The target is a bacterial DUF86 domain-containing protein.

Target sequence: MSKDNAYLADILNASKSIRRFVEGVTKEAFLANEEKYEAVNRKLELIGEASRHLSPEAQAKFPDIPWKLIGAMRNILIHDYEDVDLEIVWNTAQKDIPKLIVALEDYFTRLAGTSE

Starting minibinder sequence: SLLEILANKGKGFAKFAEQYAKKLAKREANGEEPPEDEKGDESVEEVYAQMEAFQERMRRRMEEAAEEMAQ

Modelled complex:
């Protein structure tokens, strides 16, 4: 039995947490706040891990989401923590995460409309 | 602006992938085995191919946005 929708929901919820964590936060404040950037890093790890479990069919539903690059992100965060560039983390939260939220919210909105 | 959008391309997910591709190349040069939870993951060539595909999609979207603004 496919668990793709559960993984997609995990990705969406983690992405929304990141949006909340950085809402109204300057880049300088983010880089100076270990608790906050550690929380964002942990959510990015979850996003990457869940993405690795998606079936090819599920991934194909989102051609603009770079699932394989997101998996590469997870590998860096898990195995090379000392090499994590917090400016890259900040930019991911600001530039990539909002696009992920839009795509997944649209998907779940359509799914809810068909399953009453 | 469009210039700021273009200057920011290749950040985020693509930058993580670039770091990972460098790590894979170094691992291969040293004859090292990948961690168990990375086995079966992309080769260096596949990571770079995904990065190029992603950057091309973003470039195309920027061009489409610029064309719409010119109307």
């Amino acid at each position: 039995m496919s668990k793709d929708n559960a993984y997609l929901a995990d990705i969406l919820n983690a992405s929304k947490s990141i949006r909340r964590f950085v809402e109204g936060v300057t880049k300088e404040a983010f880089l100076a706040n270990e608790e906050k950037y550690e929380a964002v890093n942990r959510k990015l790890e979850l996003i990457g891990e869940a993405s690795r479990h998606l079936s090819p069919e599920a991934q194909a539903k989102f051609p603009d989401i770079p699932w394989k690059l997101i998996g590469a992100m997870r590998n860096i965060l898990i195995h090379d923590y000392e090499d994590v560039d917090l400016e890259i983390v900040w930019n991911t939260a600001q530039k990539d995460i909002p696009k992920l939220i839009v795509a997944l919210e649209d998907y779940f909105t359509r799914l809810a409309g068909t399953s009453e | 602006s469009l210039l700021e959008i273009l200057a920011n391309k290749g950040k985020g997910f693509a930058k993580f992938a670039e770091q990972y591709a460098k790590k894979l190349a170094k691992r291969e040069a040293n004859g090292e085995e990948p961690p168990e939870d990375e086995k079966g993951d992309e080769s260096v060539e596949e990571v770079y191919a995904q990065m190029e595909a992603f950057q091309e999609r973003m470039r195309r979207r920027m061009e489409e946005a610029a064309e719409e603004m010119a109307q």

All structures and outcomes here are computed predictions, untested by experiment.

What happens when the binder's Phe16 goes to Tyr and Phe54 to Met? The pair is expected to reduce affinity, so the parent sequence stays. Phe16 originally rests against the target's Met73, Ile76, Leu77 and Ile88, and Phe54 against its Pro66 and Leu69. The variant cannot be placed reliably on the target, leaving no new contacts to explain the loss.

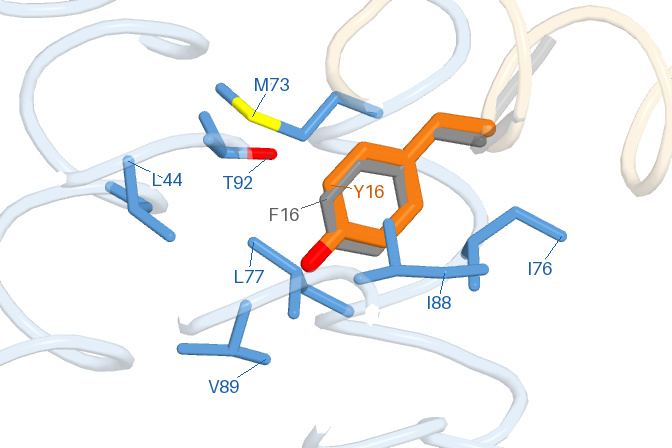
Phe16 to Tyr near target Met73 and Ile88, with the old side chain gray, the new one orange and target residues blue. These views use one predicted model apiece and draw its polar contacts as dashes; the text counts only contacts that most of the models share.

What about Gly10 to Phe, in a binder loop? This is expected to enhance affinity and is carried forward. Glycine has no lasting contact, whereas the ring lies against the target's Ile65, Pro66, Asp96 and Lys99, probably burying surface that glycine leaves uncovered.

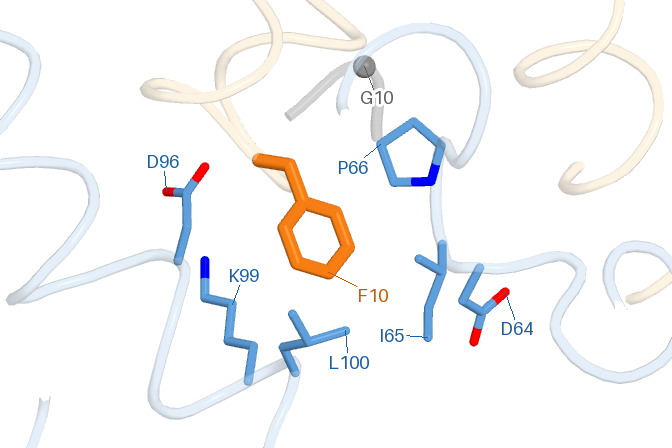
Gly10 to Phe near target Ile65, Pro66, Asp96 and Lys99, with the old binder overlaid on the new pose.

How does the loop edit Glu42 to Met fare? A large gain in affinity is expected, and Met42 joins the parent sequence. A salt bridge with target Lys68 gives way to packing against the same residue. Lysine's long hydrocarbon stem may offer more than its charge does, since exposed salt bridges compete with water.

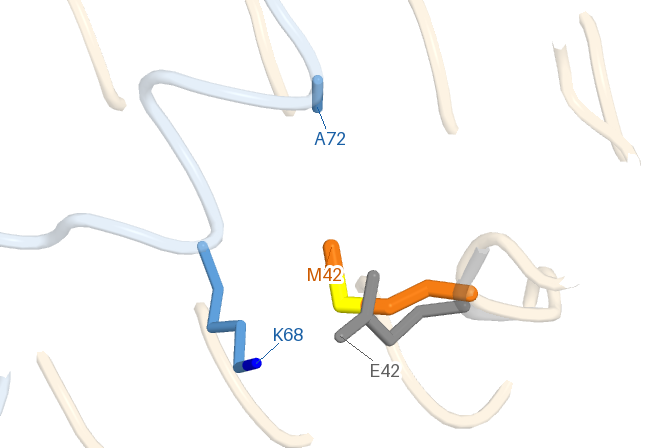
Glu42 to Met beside target Lys68 and Ala72.

What comes of pairing Phe16 to Leu with Met51 to Ile? Together they are expected to enhance affinity, and both are kept. Leu16, on helix 2, retains the target's Met73 and Ile88 but gives up Val89 and Thr92, while position 51 still touches target Leu69. The binder's Gln19 and Arg27 gain polar contacts with target Asp85 and Asp80, so helix 2 may settle differently, though neither edit can take sole credit.

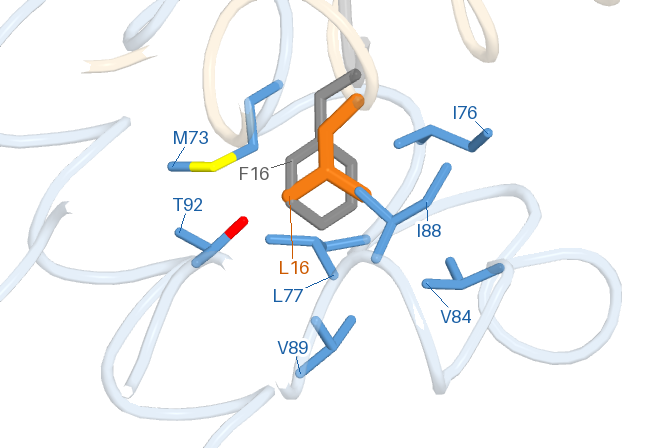
Phe16 to Leu among target Met73, Ile88, Val89 and Thr92.

Does Arg27 to His, on helix 2, make a difference? It is expected to reduce affinity and is dropped. Arginine forms a salt bridge with target Asp80, while histidine finds no stable partner, probably because it is shorter and mostly uncharged.

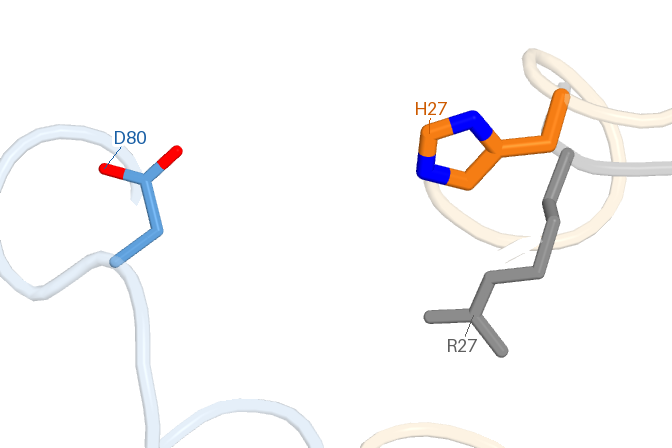
Arg27 to His near target Asp80.

What if Phe10 goes to Gly and Gln19 to Met? Predicted affinity falls, and neither edit stays. Gly10 keeps a backbone hydrogen bond to target Asp96 but loses all the ring's packing. Met19 touches target Val84, giving up glutamine's contacts with Ile76 and Ile88 and its hydrogen bond to the Asp85 backbone. Either loss could matter.

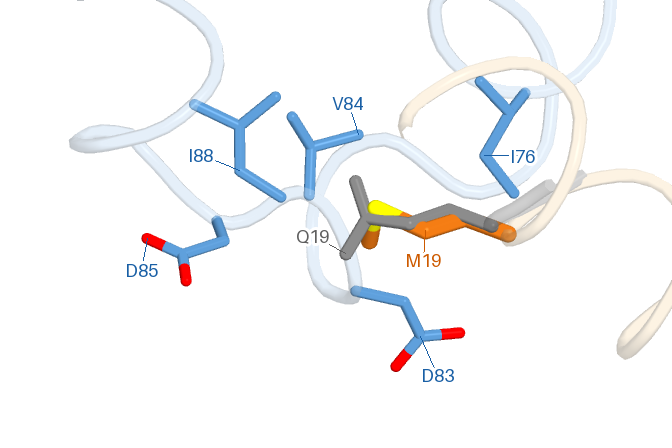
Gln19 to Met near target Ile76, Val84, Asp85 and Ile88.

How do two charge reversals, Glu38 to Arg and Arg57 to Glu, play out? They are expected to reduce affinity sharply and are discarded. In the loop, Arg38 gains a salt bridge with target Asp80 but leaves Asn75, which also loses its hydrogen bond to binder Tyr20. On helix 3, Glu57 loses arginine's hydrogen bond to the target's Pro63 backbone. The new salt bridge apparently cannot offset these disruptions.

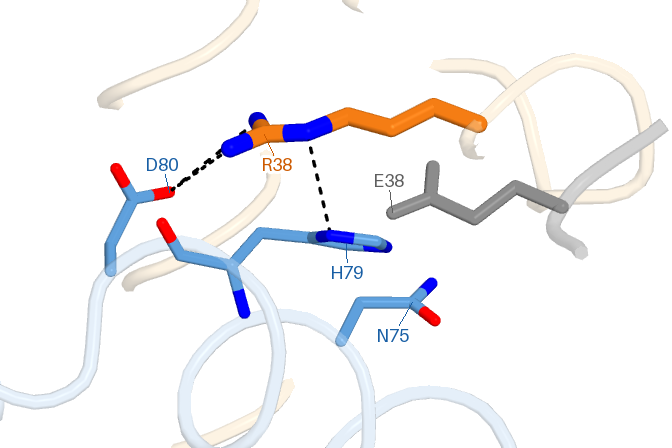
Glu38 to Arg beside target Asn75, His79 and Asp80.

And Asp37 to Trp? Lower affinity is expected, so Asp37 remains. This loop aspartate makes a salt bridge with the target's Arg74 and hydrogen bonds with its His79 and Arg52. Tryptophan merely leans on target Asn75 and His79, suggesting that bulk is a poor substitute for those polar links.

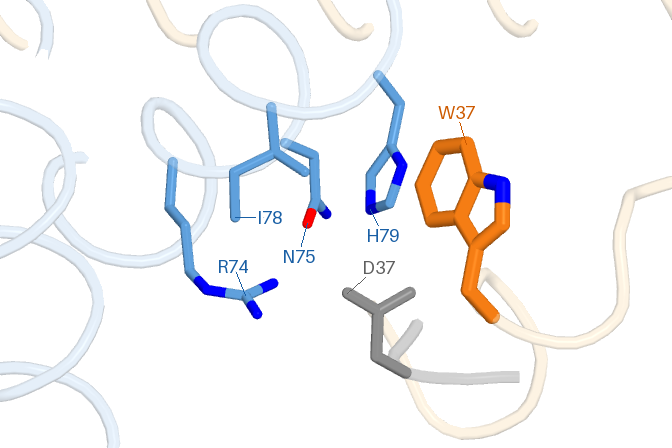
Asp37 to Trp near target Arg74, Asn75 and His79.

What does Arg57 to Met do? Predicted affinity is essentially unchanged, and the parent sequence stands. The hydrogen bond to the target's Pro63 backbone is exchanged for packing on Asp64, which binder Met58 stops touching. The trade appears roughly even.

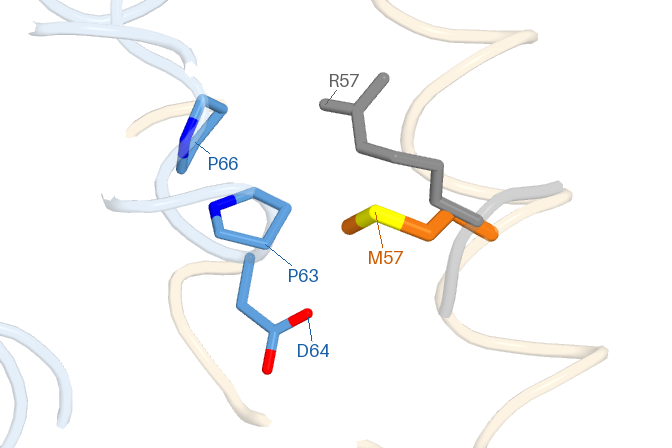
Arg57 to Met near target Pro63, Asp64 and Pro66.

How about Phe10 to Thr with Leu16 to Tyr? A steep drop in affinity is expected, and both are set aside. Thr10 loses hold of the target patch around Pro66 and Asp96, and the binder's neighboring Lys9 and Gly12 lose contacts too. Tyr16 sits against target Met73, Ile76 and Ile88, a greasy setting that may not suit its hydroxyl, although this trial cannot separate the two effects.

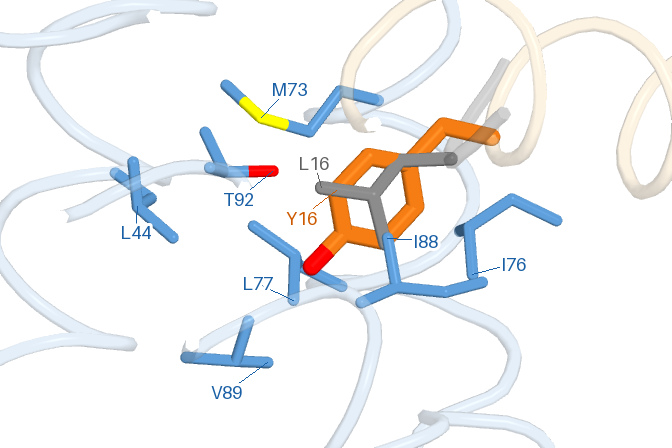
Leu16 to Tyr among target Met73, Ile76 and Ile88.

What follows from Ile5 to Glu and Phe54 to His? The combination is expected to enhance affinity and becomes the parent sequence. Position 5, on helix 1, only grazes target Lys99 either way. His54, on helix 3, keeps target Pro66 but loses Leu69, while binder Leu16 and Arg57 add packing on target Thr92 and Pro63. These modest shifts do not clearly explain the gain.

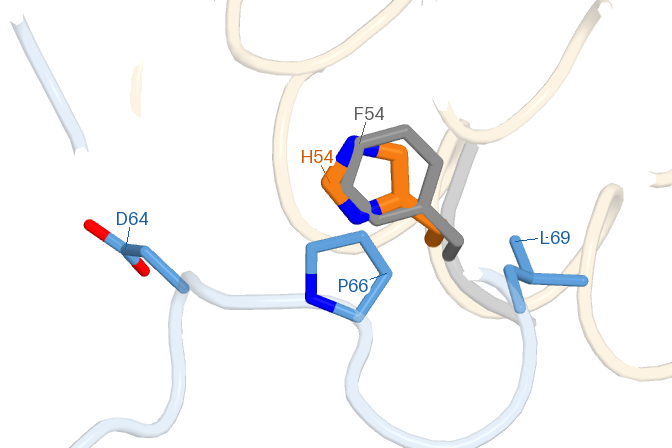
Phe54 to His near target Asp64, Pro66 and Leu69.

Where do Arg27 to Gly and Glu38 to Asn lead? They are expected to reduce affinity and are not kept. Gly27 cannot form the salt bridge with target Asp80 and may also loosen its helix. Asn38 only brushes the target's Asn75 and His79, where glutamate fits closely, so both edits plausibly contribute.

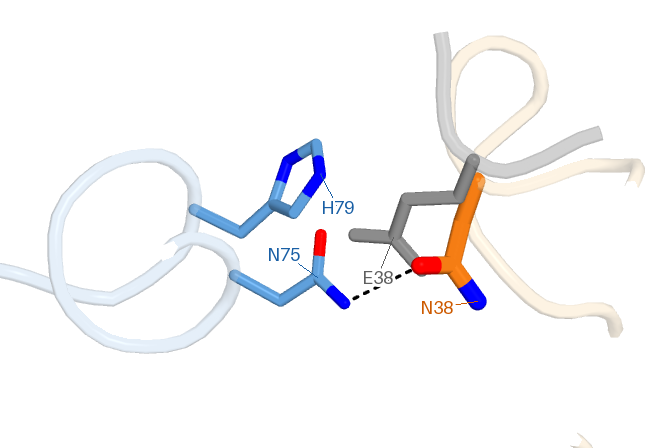
Glu38 to Asn beside target Asn75 and His79.

Does Ala53 to Lys change anything? Affinity is expected to stay about level, and Ala53 is retained. Neither side chain engages the target from this helix 3 position, and a new salt bridge between binder Arg57 and target Asp64 brings no evident benefit.

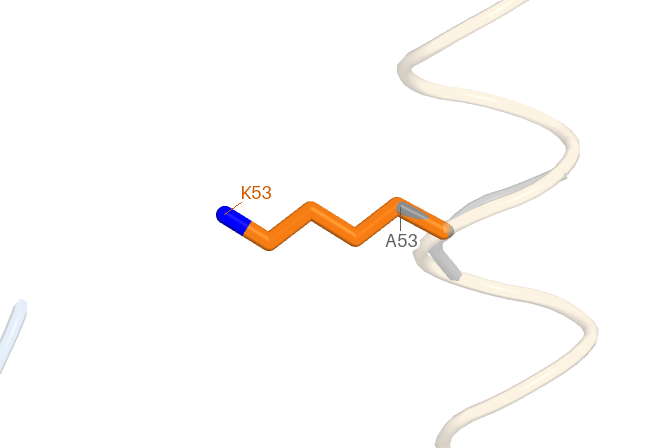
Ala53 to Lys, with no target residue close enough to draw.

What about Gln55 to Lys, on the same helix? No real change in affinity is expected, so the parent sequence holds. Neither residue has a steady contact with the target, which probably explains the indifference.

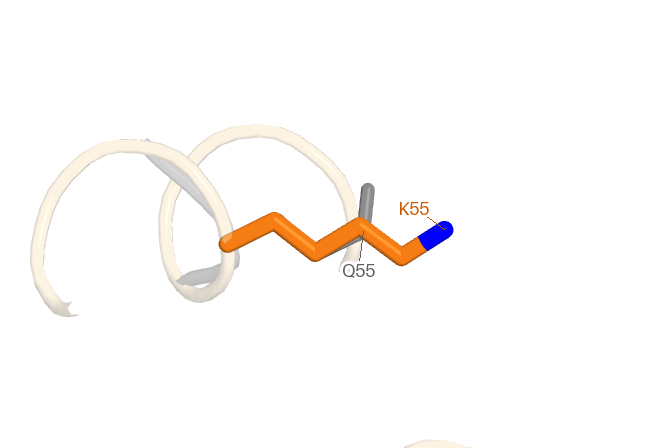
Gln55 to Lys, with no target residue within drawing range.

How does the binder respond to Lys23 to Asn? Its predicted affinity is much the same, and the edit is not adopted. Both residues lie against target Asp80 from helix 2, and a hydrogen bond to target Asp83 seems an adequate replacement for lysine's salt bridge there.

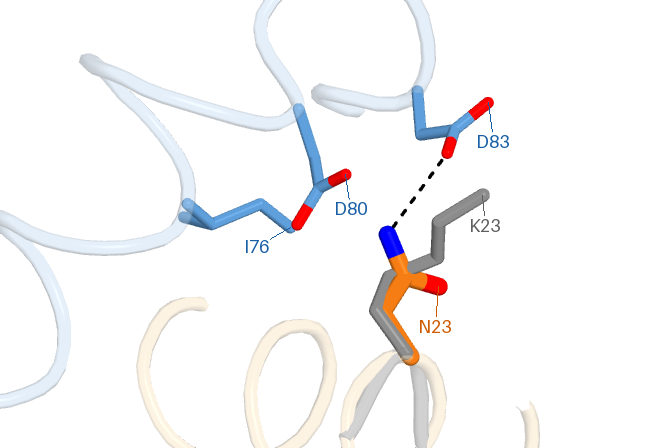
Lys23 to Asn near target Ile76, Asp80 and Asp83.

What is the effect of Asp41 to Asn plus Met58 to Ile? This pair is expected to reduce affinity and is left behind. In the loop, Asn41 makes only a hydrogen bond to target Arg52, where aspartate has a salt bridge and also bonds to Asn75. On helix 3, Ile58 loses touch with target Asp64. The missing charge is a plausible cause, but it is not tested alone.

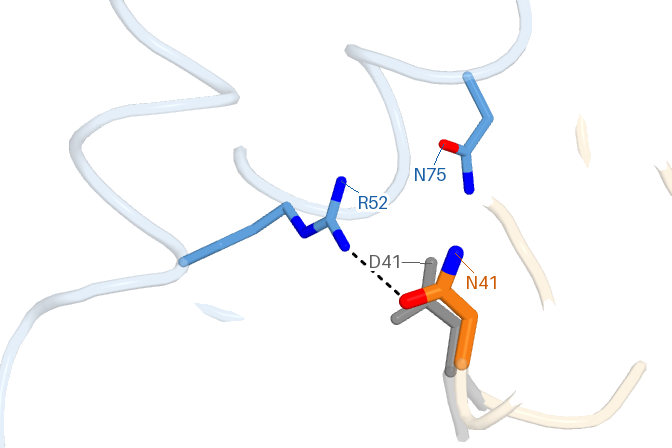
Asp41 to Asn beside target Arg52 and Asn75.

And Met58 to Arg by itself? Expected affinity hardly moves, so Met58 stays. Arginine keeps the packing on target Asp64 and adds a salt bridge, but binder Lys9 loses its own bridge to that residue. One partner may simply be replacing another.

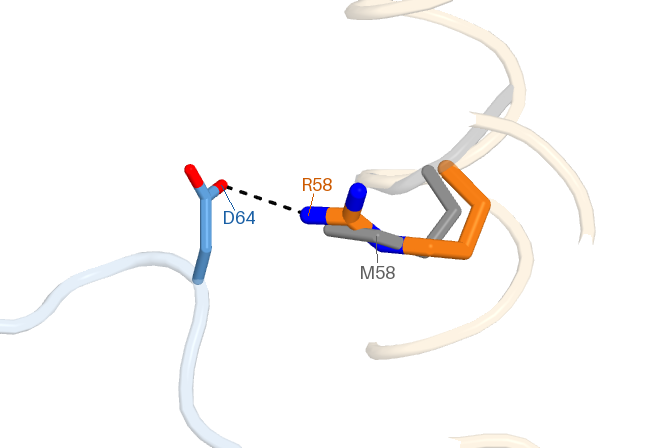
Met58 to Arg beside target Asp64.

What happens with Lys15 to Val, on helix 2? The edit is expected to leave affinity about where it is, and it is not carried forward. Either side chain rests on target Ile88, suggesting that this contact needs no charge. Binder Leu16 and Gln19 shed some packing at no apparent cost.

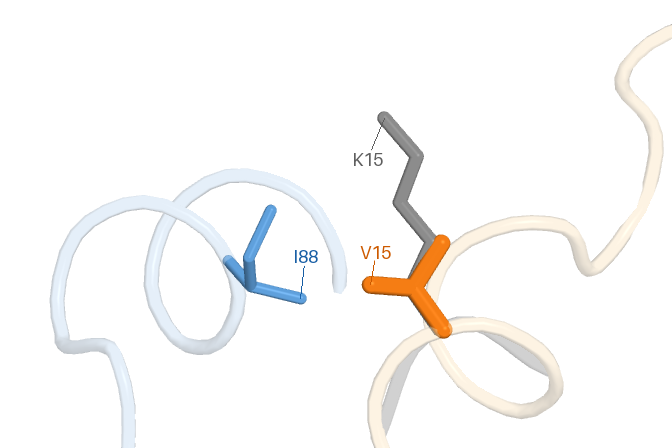
Lys15 to Val beside target Ile88.

How do Ala17 to Val and Glu38 to Lys fare together? They are expected to reduce affinity greatly, and the parent sequence is retained. Val17 extends its contact from target Leu69 to Ala72 and Met73, but Lys38 lets go of target Asn75 and His79. Binder Tyr20 also loses its packing on Ala72 and its hydrogen bond to Asn75. Crowding by valine, the reversed loop charge or both could be responsible.

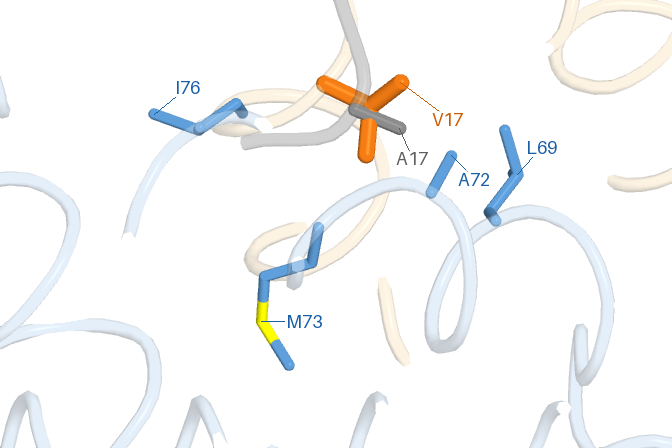
Ala17 to Val near target Leu69, Ala72, Met73 and Ile76.

The best design overall carries Ile5 to Glu, Gly10 to Phe, Phe16 to Leu, Glu42 to Met, Met51 to Ile and Phe54 to His. Its interface is modelled with confidence, and its affinity is expected to be far higher than that of the start.

Final sequence: SLLEELANKFKGFAKLAEQYAKKLAKREANGEEPPEDEKGDMSVEEVYAQIEAHQERMRRRMEEAAEEMAQ

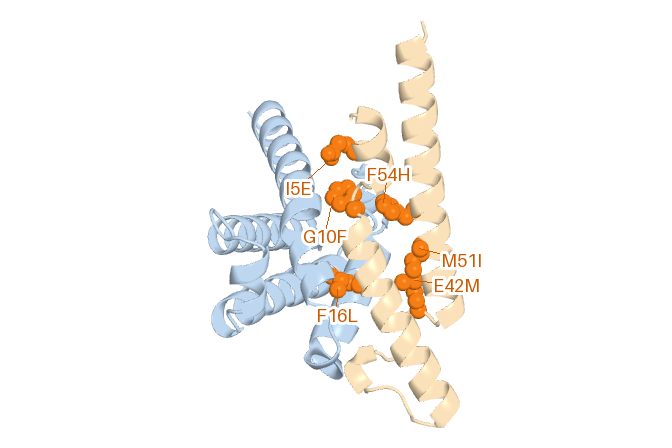
The final complex, with the target pale blue, the binder pale orange and side chains that differ from the start as orange spheres.

For this target, the predictions favor a binder with nonpolar packing flanked by well-matched charges. The clearest gains come from an aromatic ring at binder position 10, over the target's Ile65 and Pro66, and from methionine at 42, against its Lys68. Along helix 2, Phe13, Leu16 and Ala17 cover the target's hydrophobic surface around Leu69, Met73 and Ile88, while binder Gln19 and Tyr20 hydrogen bond to target Asp85 and Asn75. Phe13 and Tyr20 are never edited, so their roles rest on contacts alone.

The predictions also favor arginine at binder position 27, facing target Asp80, and acidic residues at 37, 38 and 41, facing the target's Arg52, Arg74, Asn75 and His79. Binder positions 15, 23, 53, 55, 57 and 58 each tolerate the one edit tried there alone. The changes to avoid are shrinking Phe10, shortening Arg27 and putting a bulky ring in place of Asp37. Tyrosine at 16 and a positive charge at 38 also look unfavorable, though both appear only alongside other edits.